# Designing a minibinder against the HuxB POTRA domain

The target is the POTRA domain of the heme/hemopexin transporter protein HuxB from Haemophilus influenzae.

Target sequence: FPLKQVQILDRNNQEVVTDELAHILKNYVGKEVSLSDLSNLANEISEFYRHNNYLVAKAILPPQEIEQGTVKILLLKG

Starting design: MKILRVEAIDVDGEKYTYSASQISDYTDLQERLNLGDPDAGDTTNIKRLTLYAEDDNGNEFEFRFSSKSIKDFKELIEAQ

In silico complex, binder last:
């Protein structure tokens, strides 16, 4: 599955700026990804924020419609 | 990562559910649901496909695909 874009959303479903995630996202965006790759991406985002003092942070793949190679990740910083 | 089931709704609103034990890959689903070959530009009477999956930690995923995105569904299933 060719991943073209990842949208990071806050709990209000508003897109947030996540320049600090660029190092993680570059390994997935513009590449062929599996379901396991998408799960790993969400986990890496969770671990990034937990390591940076957001101890209850979790990134999840919410129920969504897949369109135009775009995947949404819901970020719950706590 | 494991696929739990696929649900389909056709253009008449009829619903079909296939568990992981009933499908092994996209070709099996293609035959069961008469999806055609999205790479060849074939059309289908399926309006929506929903993929349900679970990761090794028990997190559940629900990805929906319209008739316009069946190629994305095929590619995601085949990348397993």
């Amino acid at each position: 599955f060719p991943l073209k874009q990842v949208q990071i959303l806050d709990r209000n479903n508003q897109e947030v700026v996540t320049d600090e995630l660029a190092h993680i996202l570059k390994n997935y965006v513009g590449k062929e990804v599996s379901l396991s790759d998408l799960s790993n991406l969400a986990n890496e985002i969770s671990e990034f924020y937990r390591h940076n003092n957001y101890l209850v942070a979790k990134a999840i793949l919410p129920p969504q419609e897949i369109e135009q190679g775009t995947v949404k990740i819901l970020l719950l910083k706590g | 990562m494991k696929i739990l089931r696929v649900e389909a709704i056709d253009v008449d609103g009829e619903k079909y559910t296939y568990s992981a034990s009933q499908i092994s890959d996209y070709t099996d689903l293609q035959e069961r649901l008469n999806l055609g070959d999205p790479d060849a530009g074939d059309t289908t009477n399926i309006k929506r496909l929903t993929l349900y999956a679970e990761d090794d930690n028990g997190n559940e995923f629900e990805f929906r695909f319209s008739s316009k995105s069946i190629k994305d569904f095929k590619e995601l299933i085949e990348a397993q």

All structures and outcomes described here are computed, not measured.

## 1. Phe65Tyr

Phe65Tyr is far inferior to the starting design by the score. On the binder's fourth strand, both rings rest against target Ile66. Tyrosine adds a hydroxyl, which may be costly to bury in nonpolar surroundings, though the contacts change too little to establish a cause. The starting sequence remains the working design.

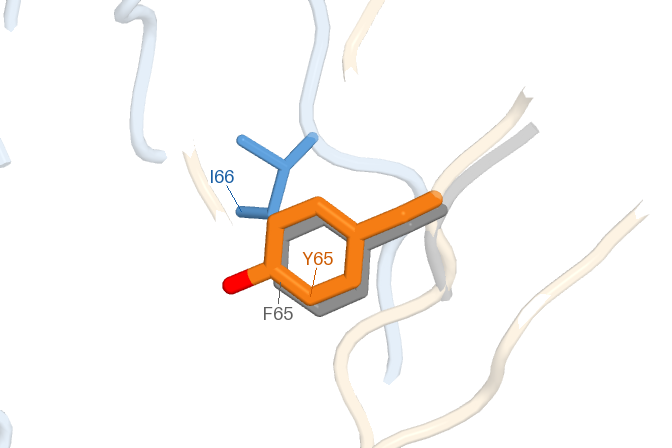
Phe65Tyr beside target Ile66, with the old side chain in gray, the new one in orange and the target residue in blue. Each close-up shows one of several predicted models, with close polar atoms joined by dashes; the discussion ignores those that don't recur across predictions.

## 2. Asn59Ser and Leu76Val

Together, Asn59Ser and Leu76Val score as far inferior and are dropped. Position 59, on strand 4, gives up only a faint contact with target Lys58. On helix 2, valine still reaches target Phe1 and Leu35, but binder Leu51, Asp72 and Ala79 lose their target contacts. The shorter, beta-branched side chain may seat the helix poorly, although neither mutation is tested alone.

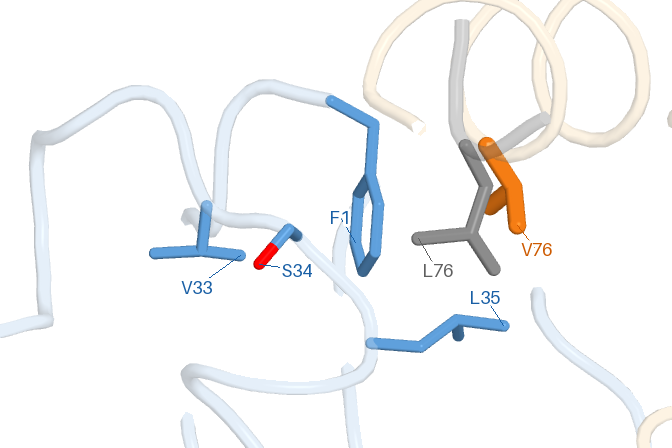
Leu76Val with target Phe1, Val33, Ser34 and Leu35.

## 3. Arg32His, Phe61Met and Ile70Arg

The variant carrying Arg32His, Phe61Met and Ile70Arg is superior by the score and becomes the working design. On strand 4, Phe61 lies against target Ser39 and Leu61, whereas the more flexible methionine keeps only Leu61. Binder positions 32 and 70, in helices 1 and 2, have no lasting target contact before or after. The contacts do not explain the gain, and no single mutation can be credited.

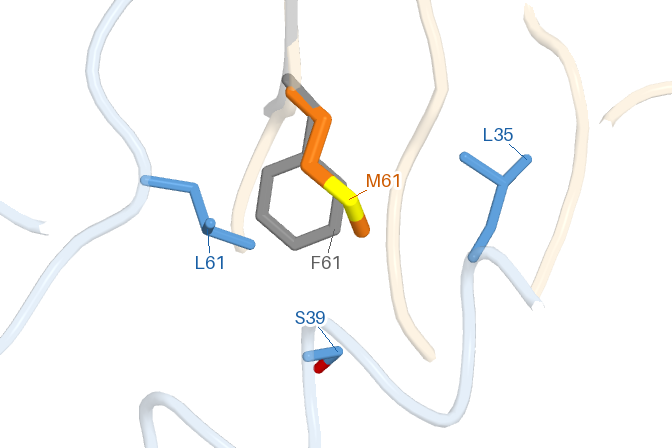
Phe61Met with target Leu35, Ser39 and Leu61.

## 4. Phe65Trp and Asp72Val

Combining Phe65Trp with Asp72Val gives a far inferior score, so neither is kept. In the working design, Phe65 meets target Ile66, and Asp72 on helix 2 meets target Phe1. The variant cannot be placed reliably on the target, leaving its contacts unknown. Tryptophan may be too bulky here, and valine is generally a poor helix former.

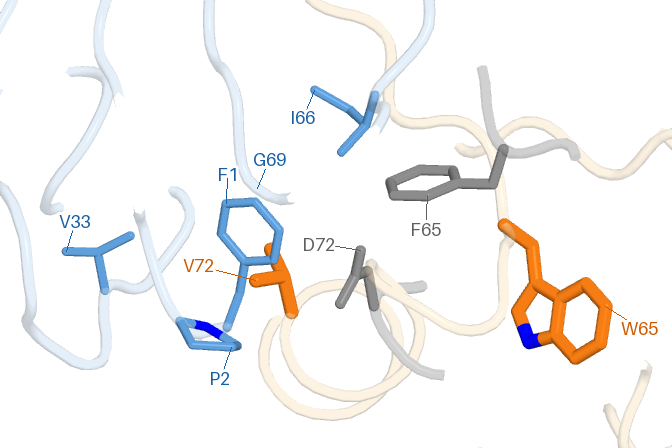
Asp72Val and Phe65Trp, overlaid on the working design's pose, with target Phe1, Pro2, Val33, Ile66 and Gly69.

## 5. Met1Tyr

By the score, Met1Tyr is inferior, and the working design stands. The binder's terminal methionine lies against target Leu35. Tyrosine keeps that contact and adds target Ser36, but binder Phe63 loses target Leu38. A rigid ring at the edge may thus disturb packing at the center.

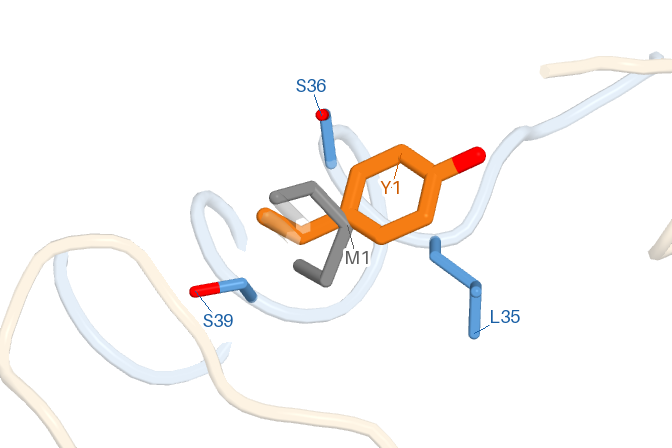
Met1Tyr with target Leu35, Ser36 and Ser39.

## 6. Met1Tyr and Asp72Val

Met1Tyr paired with Asp72Val is far inferior by the score and is set aside. Tyrosine behaves as before, and valine still touches target Phe1. New hydrogen bonds form to target Lys58 and Glu65, but binder Arg64 and Ser69 lose theirs to the backbone of target Ile66. Since Met1Tyr alone costs less, Asp72Val appears to add a penalty, perhaps by loosening the pairing between strand 4 and the target.

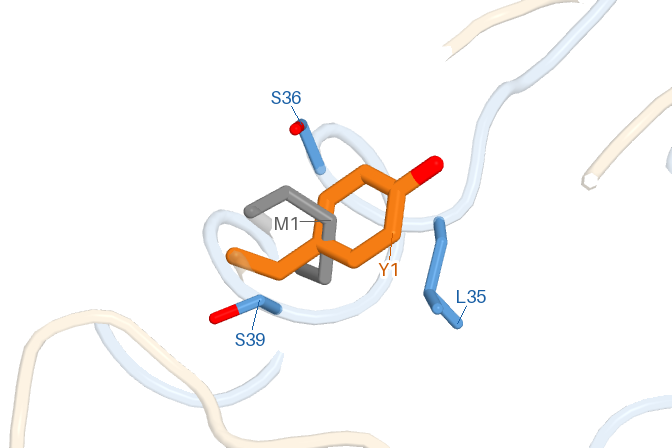
Met1Tyr in the double variant, with target Leu35, Ser36 and Ser39.

## 7. Phe65Asn

The score rates Phe65Asn inferior, so phenylalanine stays. The small polar amide gives up the packing against target Ile66 and only grazes target Glu65, while binder Phe63 loses target Leu61. Binder Asn59 and Ser66 gain hydrogen bonds, but these apparently cannot make up for the lost hydrophobic contact.

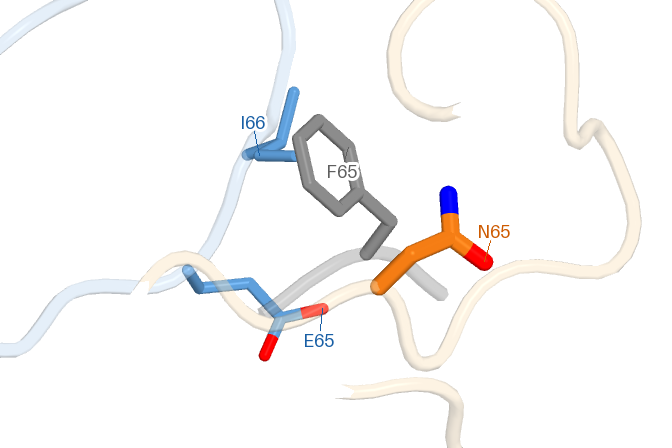
Phe65Asn with target Glu65 and Ile66.

## 8. Asp55Asn and Leu76Glu

With Asp55Asn and Leu76Glu, the design is far inferior by the score, and both are discarded. On strand 3, the hydrogen bond from Asp55 to target Ser39 fades to a light touch. Binder Glu76 bonds to the backbone of target Leu35 but loses leucine's contact with target Phe1. Placing a charge in this nonpolar patch is probably costly, though either mutation could be responsible.

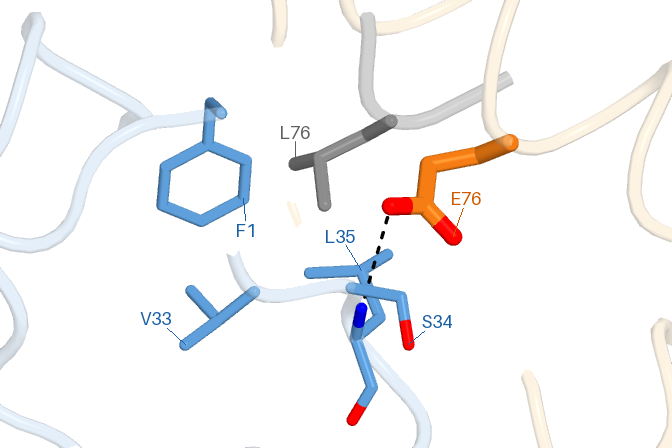
Leu76Glu with target Phe1, Val33, Ser34 and Leu35.

## 9. Asp25Asn

Asp25Asn is about level with the working design by the score and is not adopted. Neither residue at this binder loop position makes a lasting target contact, which likely explains why removing the charge matters so little.

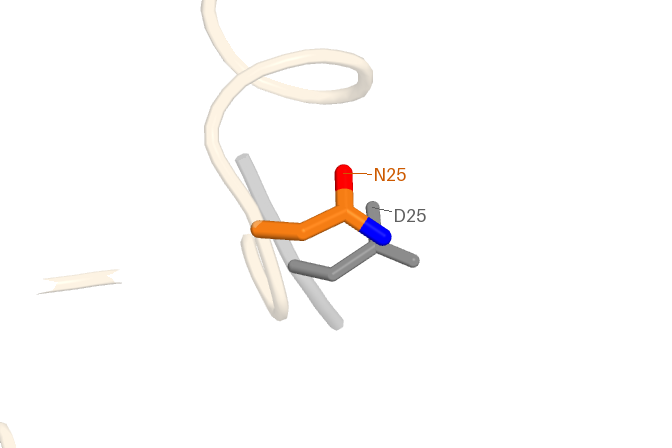
Asp25Asn, with no target residue near enough to draw.

## 10. Met1Leu, Leu51Phe and Arg64Gln

The combination of Met1Leu, Leu51Phe and Arg64Gln scores as inferior and is left behind. Binder Leu1 and, on strand 3, Phe51 both retain target Leu35. Glutamine at binder position 64 preserves the backbone hydrogen bonds to target Gln64 and Ile66 but stops packing against the former. Binder Phe65 gains contacts, while Asp55, Ser69 and Asp72 lose theirs. The larger ring at 51 may shift the fit, but its effect is not isolated.

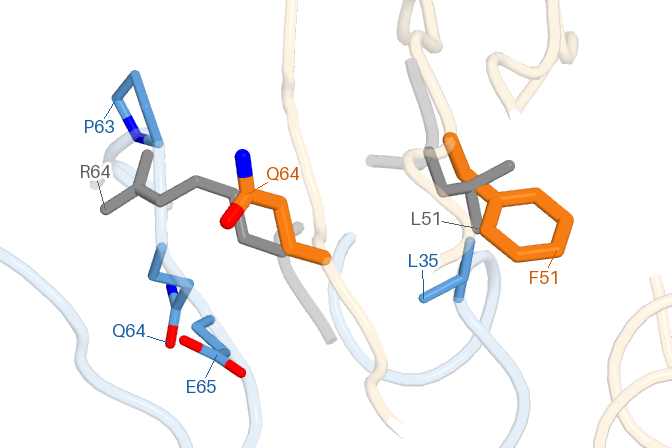
Arg64Gln and Leu51Phe with target Leu35, Pro63, Gln64 and Glu65.

## 11. Val11Ile and Ser69Asp

Val11Ile with Ser69Asp is superior by the score, and both enter the working design. Both sit in binder loops, and position 11 has no lasting target contact in either form. Binder Ser69 hydrogen-bonds to the backbone of target Ile66, whereas aspartate bonds to that of target Gln68. A carboxylate is a good acceptor for a backbone amide, which may help, although Val11Ile could also contribute through the binder's fold.

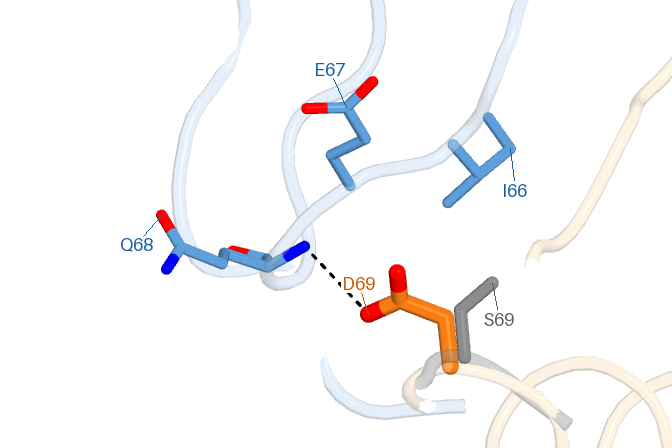
Ser69Asp with target Ile66, Glu67 and Gln68.

## 12. Glu62Thr, Asp69Gln and Glu75His

A far inferior score follows from Glu62Thr, Asp69Gln and Glu75His, so none is retained. Binder Thr62 keeps the strand's contacts with target Pro63 and Gln64, and His75 on helix 2 adds target Pro2. However, binder Gln69 lacks the hydrogen bond to target Gln68, and Phe63 parts from target Leu38 and Leu61. These losses plausibly outweigh a new salt bridge between binder Arg64 and target Glu65.

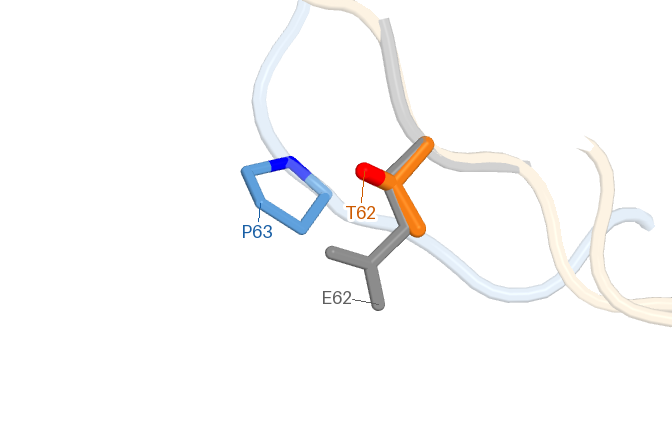
Glu62Thr with target Pro63.

## 13. Glu62Ala, Asp69Ser and Asp72Leu

Glu62Ala, Asp69Ser and Asp72Leu are jointly far inferior by the score, leaving the working design unchanged. Alanine maintains the backbone pairing, serine returns to target Ile66, and leucine touches target Gln68 as well as Phe1. Binder Phe63 again loses target Leu38. That loss, or the removal of three acidic side chains, may matter, but the causes cannot be separated.

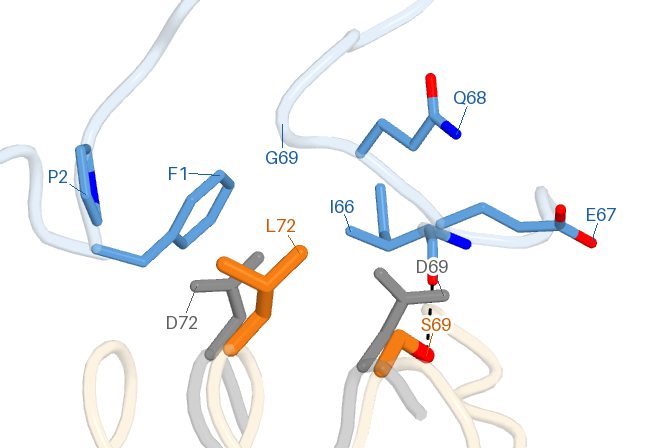
Asp72Leu and Asp69Ser with target Phe1, Pro2 and Ile66 through Gly69.

## 14. Glu75Arg

By the score, Glu75Arg is superior, and it joins the working design. Binder Glu75 rests on target Phe1 but lies near the like charge of target Glu32. Arginine keeps the Phe1 contact, reaches target Pro2 and forms a salt bridge with Glu32. The gain belongs to this mutation alone, most likely because repulsion becomes attraction while the long side chain extends the packing.

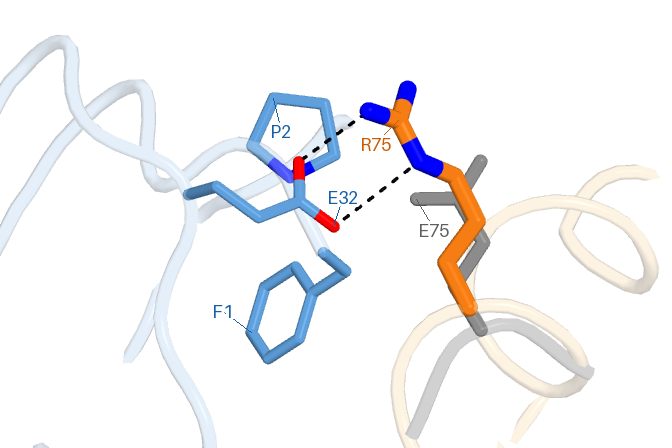
Glu75Arg with target Phe1, Pro2 and Glu32.

## 15. Met1Phe and Arg75Gln

The score places Met1Phe with Arg75Gln as far inferior, and neither is carried forward. The binder's new phenylalanine still meets target Leu35, but binder Ile3 no longer does. Neutral Gln75 keeps target Phe1 while losing Pro2 and the salt bridge to Glu32. This fits a preference for positive charge at 75, though the terminal ring may share the blame.

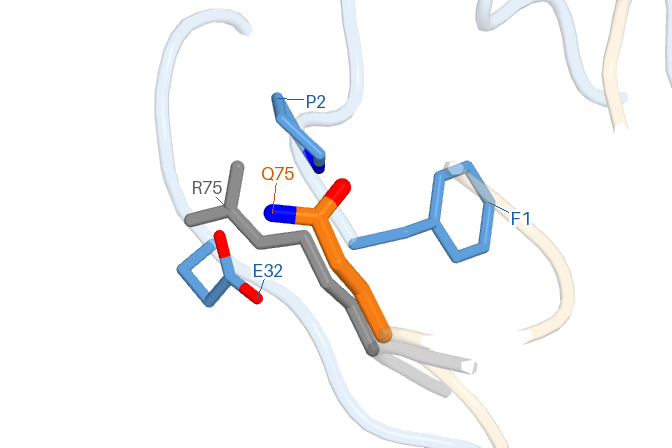
Arg75Gln with target Phe1, Pro2 and Glu32.

## 16. Glu62Leu and Gln80Arg

Glu62Leu plus Gln80Arg is inferior by the score and is not kept. Like glutamate, binder Leu62 lies against target Pro63 and pairs with the backbone of target Gln64. The binder's last residue merely shifts from brushing target Leu35 to brushing Ser34. These contacts offer no clear reason for the decline.

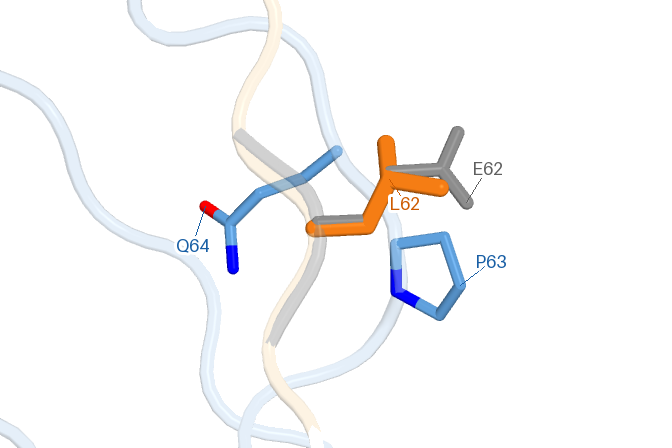
Glu62Leu with target Pro63 and Gln64.

## The final design and what the target favors

The best design is variant 14, carrying Val11Ile, Arg32His, Phe61Met, Ser69Asp, Ile70Arg and Glu75Arg. It is far superior to the start by the score, and its interface is predicted with confidence.

Final design: MKILRVEAIDIDGEKYTYSASQISDYTDLQEHLNLGDPDAGDTTNIKRLTLYAEDDNGNEMEFRFSSKDRKDFKRLIEAQ

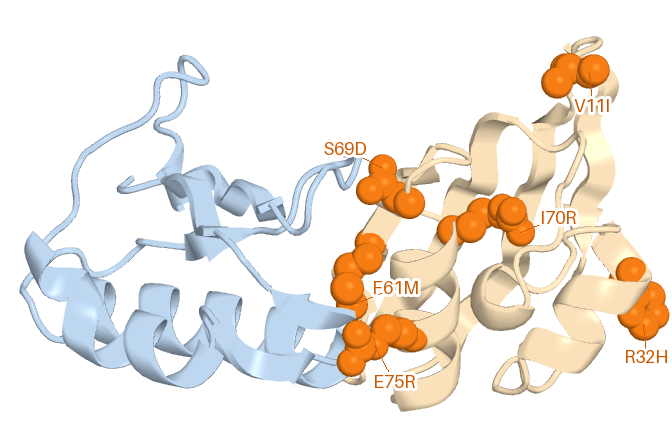
The final complex, with the target in pale blue, the binder in pale orange and side chains that differ from the start as orange spheres.

The predictions favor a binder whose fourth strand pairs, through the backbone at positions 62 and 64, with target Gln64 and Ile66. Hydrophobic side chains alternate along this strand: Met61 meets target Leu61, Phe63 spans target Leu35, Leu38, Leu61 and Ile66, and Phe65 covers target Ile66. Binder Met1, Ile3, Leu51 and Leu76 surround target Leu35 with nonaromatic, nonpolar side chains, and helix 2 lies against target Phe1.

Around this core, the favored design has Asp55 bonding to target Ser39, aspartates at 69 and 72, and arginine at 75 facing target Glu32. That charge match is the only gain traced to a single mutation.

The predictions disfavor tyrosine or asparagine at binder position 65 and tyrosine at position 1. Replacing Glu62, Asp72 or Leu76 also fares poorly, though always alongside other mutations. Overall, they favor preserving the hydrophobic core and backbone pairing over adding peripheral contacts at their expense.